Client: My target is a bacterial HEPN domain-containing protein, with this sequence: MEQLKEDIGTRKDLCLYRIKTAKDNLRSARILLEAEEYKSANNRAYYAVFHALNAIHALNGNAFKRHKEAIANFNKNYVKTEIFPRSIGRKIGEAEEIRHASDYDDFYIASREESQRQVIVAEEFIQMVEEYCEKIADDESKTGECTEK

My starting design, a 94-residue minibinder, is: QKFKKIILVFFALMLSVLQDLEFDDDDDDDDEDDDEELIEIIDEAYDFVKKNSKNPKAYEKAFKKFKSAVEGKASVEDIFSAFEELFLKFLKAQ

Predicted complex (target, then binder):
Amino acid sequence: MEQLKEDIGTRKDLCLYRIKTAKDNLRSARILLEAEEYKSANNRAYYAVFHALNAIHALNGNAFKRHKEAIANFNKNYVKTEIFPRSIGRKIGEAEEIRHASDYDDFYIASREESQRQVIVAEEFIQMVEEYCEKIADDESKTGECTEK
Amino acid sequence: QKFKKIILVFFALMLSVLQDLEFDDDDDDDDEDDDEELIEIIDEAYDFVKKNSKNPKAYEKAFKKFKSAVEGKASVEDIFSAFEELFLKFLKAQ
């Protein structure tokens, strides 16, 4: 784990950028799902989740070199502590397992139903991350700190 | 229509990741995850082309050149050049 040295305004900008990247991946996942490209839809849904997860890390000044380290830290500090629901921790883990199978198992067969669930998980998680980031911004506004615009 | 729409999705994803690599001024040599995502998208795009193109061999060299440039940590300029060469092949085939 690497602690980012940026001030809070730069961390907020990184957070917003990663949320945008997550949303771009979610949009791509939906297009691929509609086109019945289920493996690629699963991969995009995972990366939507992963970029949204890293938006939280950016907001709190953390950076990680490995996917598993970033996810493990998120589960420890945000899921185990119930800042995010425990069910989302299991769903993030499932998305990563499905991405791994999609990328490295030539015989893996992705289903429409599975890809639909993965897109829903990505949508739900991005919404949770947005609400968390808005809550943090609102709390800072009430304390009379820096402007956010 | 489906082929063109989906391949443009892959090109947009590739470009987005490439732009993130260009903005990464970090001099640390442990940024393997950014390369991993791009390589995965390249592989996904090529698998899609193999499945859906009438002549996938026409794109094979350009895909391999682009993937090799990314894996070999070529200069950003060379990586973008290989990406552009691949994109132009798809534009000419339309």

What is the site like?

Consultant: It is mostly helical. The binder's first helix lies against target S28, I31, L32 and A35. Its acidic second helix faces target R44, Y47, R66, R99 and D103. Every structure and effect here comes from computed predictions of the interface, with no lab measurement.

Client: Each mutant modifies the template, meaning the best binder so far. Take E to S at position 37, I to L at 41 and E to D at 44. Binder E37 meets target R44, Y47 and H51; I41 meets R44; E44 meets S40, N43 and R44. Do these mutations weaken the interaction?

Consultant: Yes, sharply, in the prediction. No reliable complex emerges. The shorter side chains may miss their partners, though the effects cannot be separated.

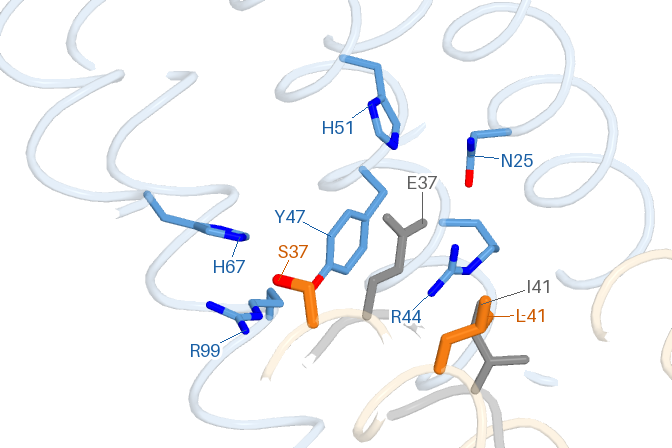
E to S at 37 and I to L at 41 are overlaid on the template's pose near target R44 and Y47, with old side chains gray, new ones orange and target residues blue. Dashes in these pictures mark polar contacts in a single prediction; the text counts only contacts that most of the models share.

Client: Consider D to Y at position 30, D to E at 33, E to W at 36 and E to H at 44. The originals respectively graze target K65, touch R66 and H67, pair with R99, and contact S40, N43 and R44. How would engagement change?

Consultant: Predicted engagement weakens greatly, leaving the placement uncertain. Replacing three acids with rings plausibly suits this basic surface poorly.

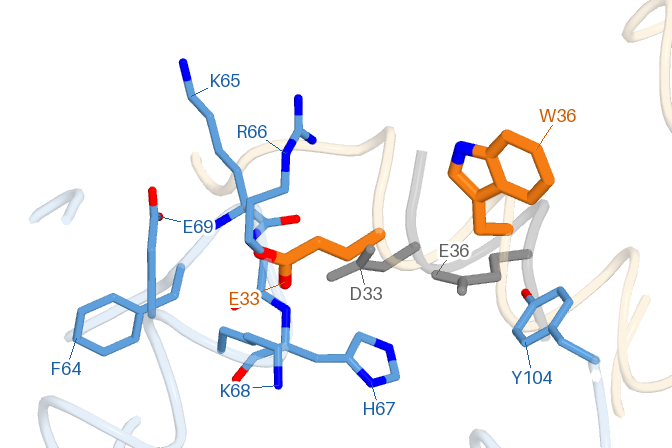
D to E at 33 and E to W at 36 are overlaid near target R66, H67 and Y104.

Client: What happens with K to I at position 5, E to Q at 37 and K to E at 51? K5 brushes target I31, binder E37 pairs with target R44, and K51 pairs with the target's own E37.

Consultant: Binding likely falls steeply, with no dependable pose. Glutamine cannot form a salt bridge, and the new glutamate could repel target E37.

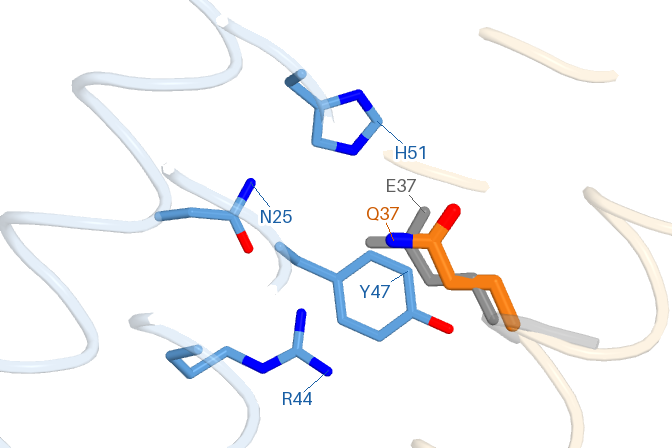
E to Q at 37 is overlaid near target R44, Y47 and H51.

Client: Suppose we have F to H at position 10, L to I at 13 and K to D at 51. The originals meet target L32, S28 with R44, and E37, respectively. Would the binder be poorer?

Consultant: Yes, predictably poorer in the modelled complex. I13 keeps its contacts, but H10 only skims target L32 and S40, and D51 has no lasting partner. Losing hydrophobic contact and a salt bridge may both matter.

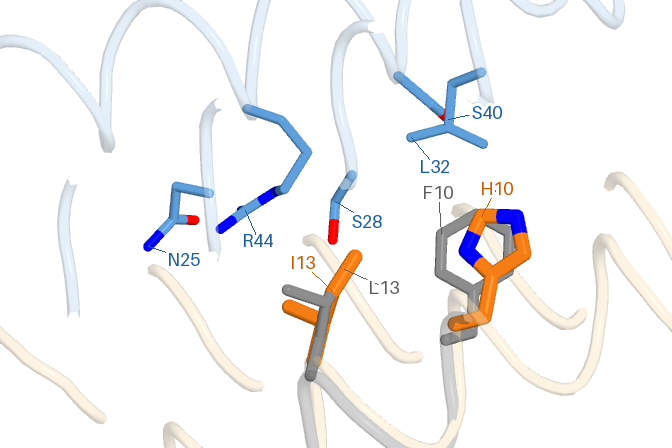
L to I at 13 and F to H at 10 appear near target S28, L32 and R44.

Client: How would you describe the impact of L to S at position 13 and D to N at both 31 and 33? L13 touches target S28 and R44, D31 has no regular partner, and D33 meets R66 and H67.

Consultant: Positive, most likely, so this becomes the template. N33 hydrogen-bonds to the target backbone at F64, K65 and H67, S13 makes only faint contact, and binder V9 reaches target L32. The amide may suit that backbone, but no mutation is isolated.

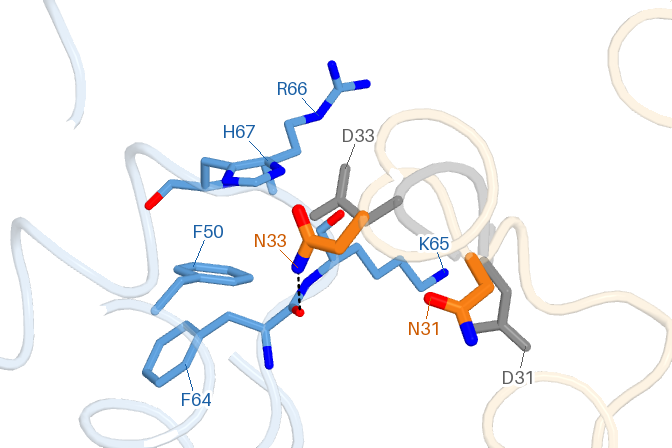
D to N at 33 and 31 appear near target F64, K65, R66 and H67.

Client: What is your verdict on F to Y at position 10, D to K at 20 and E to K at 40? F10 touches target L32 and S40, D20 bonds to Y17 and R18, and E40 to Y47 and R99.

Consultant: Very unfavourable; predicted binding drops and the pose becomes unreliable. Lysines facing target arginines probably turn attraction into repulsion.

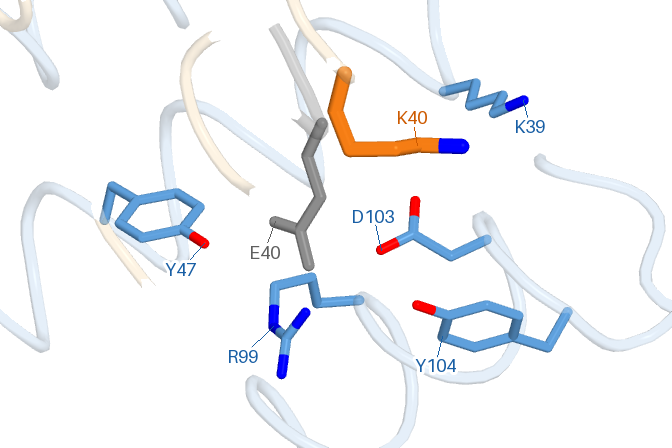
E to K at 40 appears near target Y47, R99 and D103.

Client: Do S to N at position 13, D to E at 30 and F to W at 48 weaken the interaction? S13 grazes target S28 and R44, D30 grazes K65, and F48 rests against target E37.

Consultant: Yes, the modelled interaction weakens. Yet N13 gains a hydrogen bond to target S28, and W48 one to target E37. The contacts don't explain the loss.

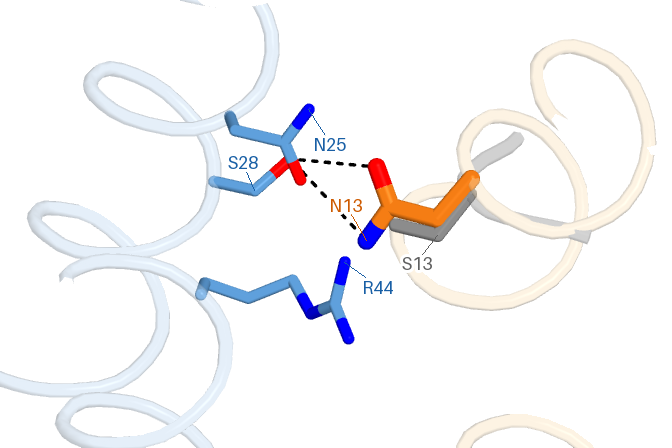
S to N at 13 appears near target N25, S28 and R44.

Client: How would engagement change with D to E at position 20, E to R at 37, E to D at 40 and F to M at 48? The three acids pair with target R18, R44 and R99, respectively, and F48 touches target E37.

Consultant: Computed engagement weakens drastically, without a trustworthy complex. Arginine facing target R44 is a suspect, as is the shorter reach of D40.

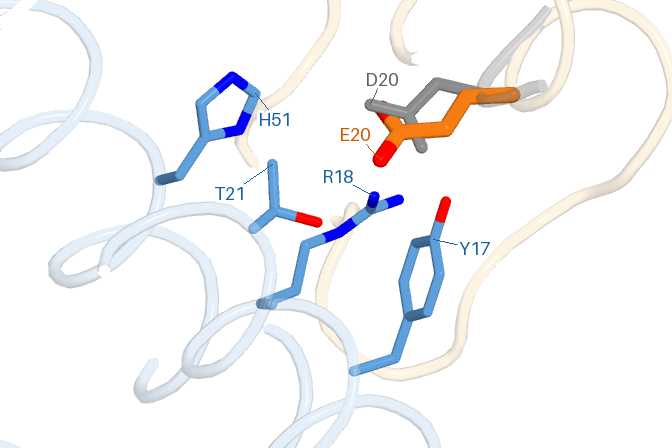
D to E at 20 is overlaid near target Y17, R18 and T21.

Client: What happens with F to D at position 23, E to Q at 36 and I to S at 41? The originals contact target Y17, R99 and R44, respectively.

Consultant: Binding likely goes far down. D23 loses contact, Q36 trades the salt bridge for a hydrogen bond to target Y104, and S41 hardly reaches R44. Polar replacements apparently cannot make up for the lost packing and charge.

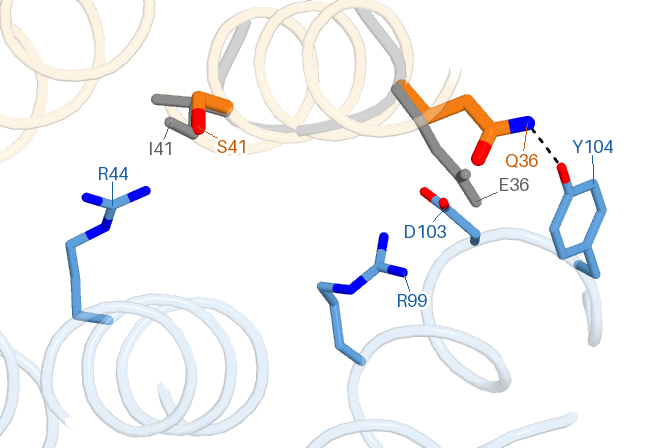
E to Q at 36 and I to S at 41 appear near target R44, R99 and Y104, with the old binder laid onto the new pose.

Client: Suppose we have I to L at position 6, E to D at both 32 and 37, and E to Y at 44. The originals meet target A35, R66, R44, and S40 with N43, respectively. Would the binder be poorer?

Consultant: Yes, it is expected to be much poorer, with no convincing placement. Aspartate keeps the charge but may fall short of the arginines, and tyrosine may crowd its neighbours.

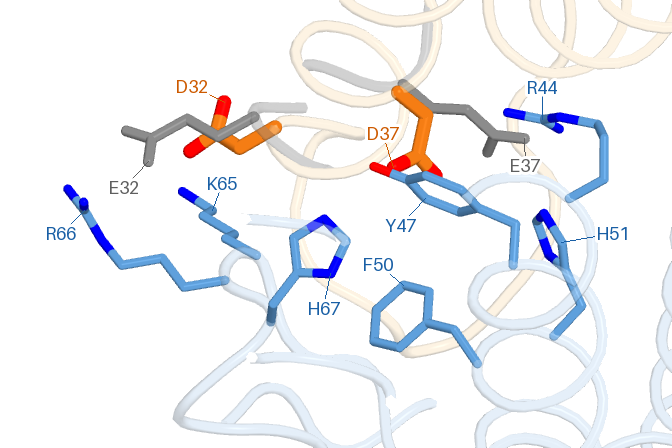
E to D at 37 and 32 are overlaid near target R44, Y47 and R66.

Client: What is the impact of E to N at position 44 alone? E44 touches target S40 and hydrogen-bonds to N43.

Consultant: Positive, most likely, and it becomes the template. N44 hydrogen-bonds to target D103, while binder E40 gains contacts with target N43 and Y104. A neutral amide probably suits this spot because it can donate a hydrogen bond to an acid that glutamate would repel.

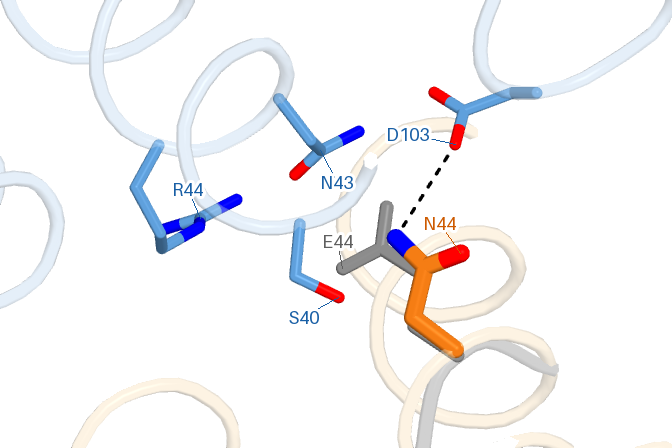
E to N at 44 appears near target S40, N43 and D103.

Client: Your verdict on E to P at position 40, I to L at 41 and N to K at 44? E40 bonds to target N43, Y47, R99 and Y104, I41 touches R44, and N44 bonds to D103.

Consultant: Strongly unfavourable in the prediction, with no credible pose. Proline removes that polar network and may distort the helix, so the other mutations cannot be judged.

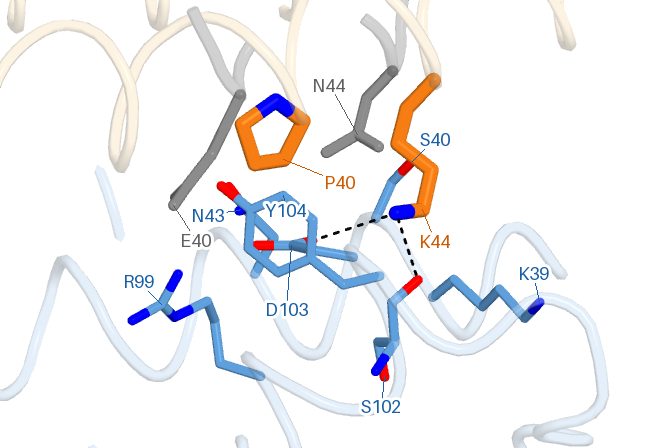
E to P at 40 and N to K at 44 appear near target N43, R99 and D103.

Client: Does N to Q at position 44 weaken the interaction? N44 hydrogen-bonds to target D103.

Consultant: No, the predicted interaction is essentially unaffected, and the template stays. Q44 keeps that bond and adds one to target S40. The amide seems to matter more than its length.

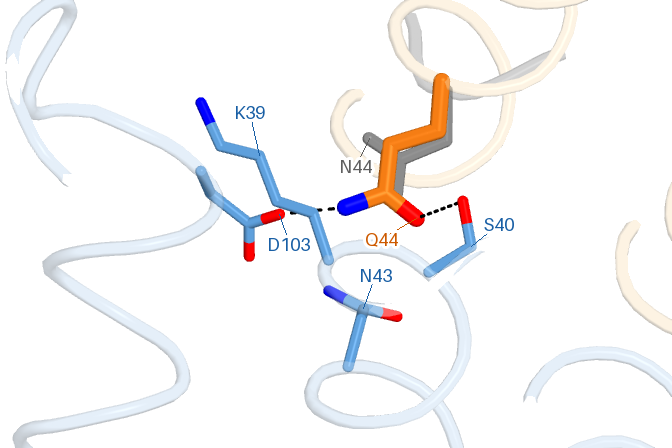
N to Q at 44 appears near target S40, N43 and D103.

Client: How would N to R at position 33 change engagement? N33 touches target F50 and R66 and bonds to the backbone at F64, K65 and H67.

Consultant: Modelled engagement is about unchanged, so the template stays. R33 holds no persistent contact, suggesting those backbone bonds are dispensable.

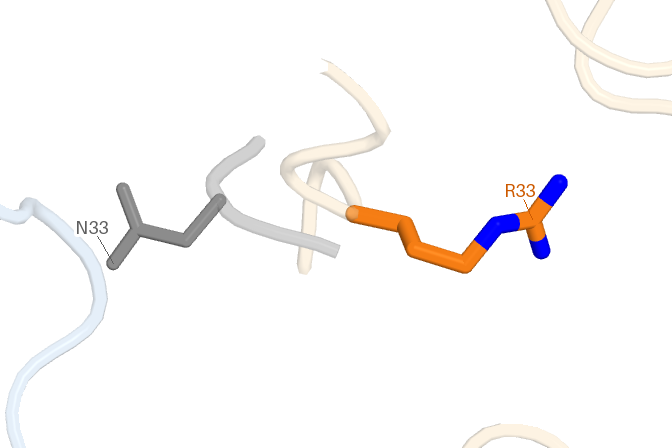
N to R at 33 appears with the old binder laid onto the new pose and no target residue close enough to draw.

Client: What happens with E to G at position 37? This glutamate pairs with target R44, lies against Y47 and hydrogen-bonds to H51.

Consultant: Binding likely plummets, and no reliable complex remains. This lone mutation points to an anchor, though glycine may also loosen the helix. The earlier mutants with S, Q, R or D here fit that reading.

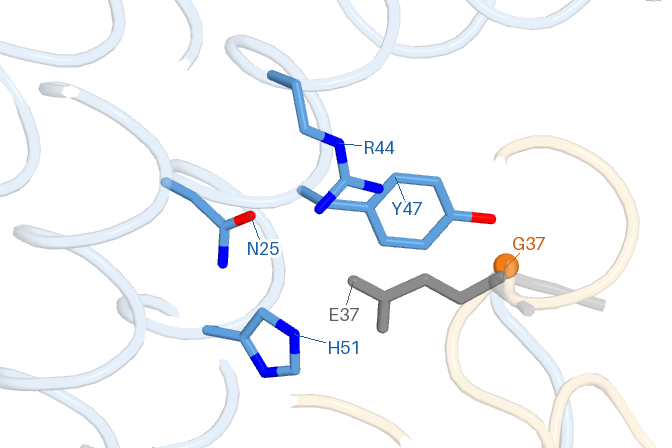
E to G at 37 is overlaid near target R44, Y47 and H51.

Client: Suppose we have E to K at position 22, N to D at 33, F to Y at 48 and K to R at 51. E22 has no regular partner, N33 holds the target backbone around K65, and F48 and K51 meet target E37. Would the binder be poorer?

Consultant: No, it is predicted to be better, and becomes the template. Y48 and R51 still meet target E37, D33 touches R66 and H67, and K22 stays free. Binder E37 loses its bond to target H51. Aspartate may suit the basic loop, but the contacts don't clearly explain the gain.

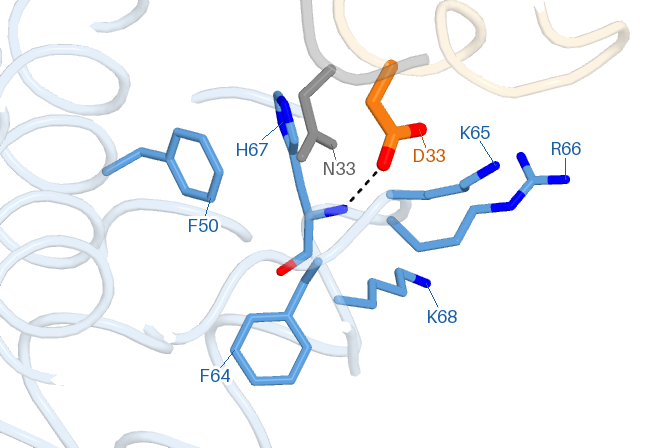
N to D at 33 appears near target K65, R66 and H67.

Client: What is the impact of I to E at position 6, S to G at 13, D to I at 33 and Y to F at 48? The originals touch target A35, R44, R66 with H67, and E37, respectively.

Consultant: Heavily negative, most likely, with the pose unresolved. A charge against hydrophobic target A35 and a glycine within the first helix are plausible causes.

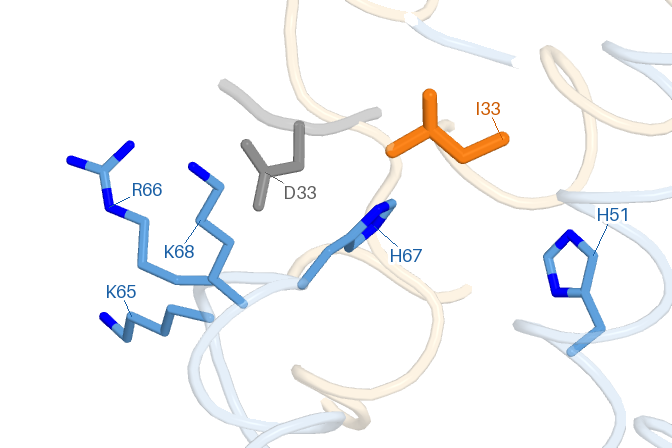
D to I at 33 is overlaid near target K65, R66 and H67.

Client: Your verdict on K to Y at position 5, D to W at 30, I to E at 41 and N to Q at 44? The originals contact target I31, K65, R44 and D103, respectively.

Consultant: Unfavourable; predicted binding goes down. Y5 still touches target I31, W30 loses K65, E41 forms a salt bridge with R44, and Q44 bonds to S40 and D103. Glutamine alone was tolerated earlier, so the other mutations are likelier causes.

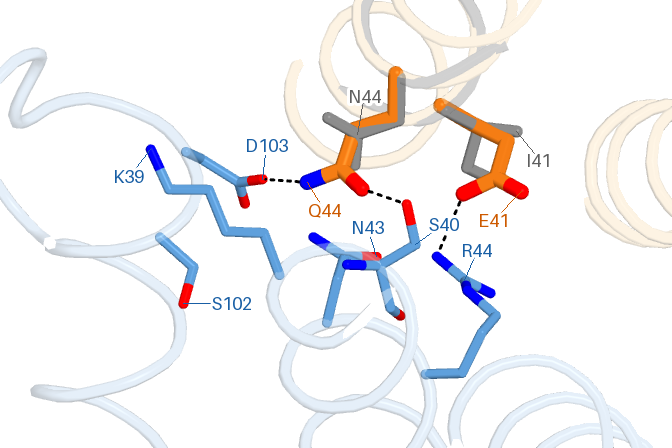
N to Q at 44 and I to E at 41 appear near target S40, R44 and D103.

Client: Which design is best overall?

Consultant: The current template, predicted to bind far better than the start, with a confidently modelled interface. It carries S13, K22, N31, N44, Y48 and R51, with position 33 back at D: QKFKKIILVFFASMLSVLQDLKFDDDDDDDNEDDDEELIEIIDNAYDYVKRNSKNPKAYEKAFKKFKSAVEGKASVEDIFSAFEELFLKFLKAQ

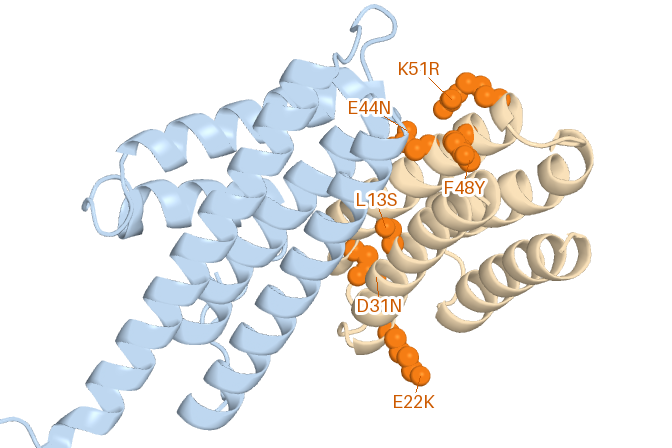
The whole final complex shows the target in pale blue, the binder in pale orange and side chains differing from the start as orange spheres.

Client: What does this target want from a binder?

Consultant: The predictions most clearly favor glutamate at binder position 37, facing target R44 and Y47, and a neutral amide at 44, facing target D103. Position 33 tolerates N or R, and the best design has D.

Combined mutants give less certain support for glutamates at binder 32, 36 and 40 against target R66 and R99, hydrophobic side chains at 6, 10 and 41, and an aromatic at 48 with a positive charge at 51 beside target E37.

The predictions argue against shortening, neutralising or reversing those glutamates, putting glycine or proline in the contact helices, and making the hydrophobic contacts polar. An added hydrogen bond or salt bridge does not guarantee better predicted binding.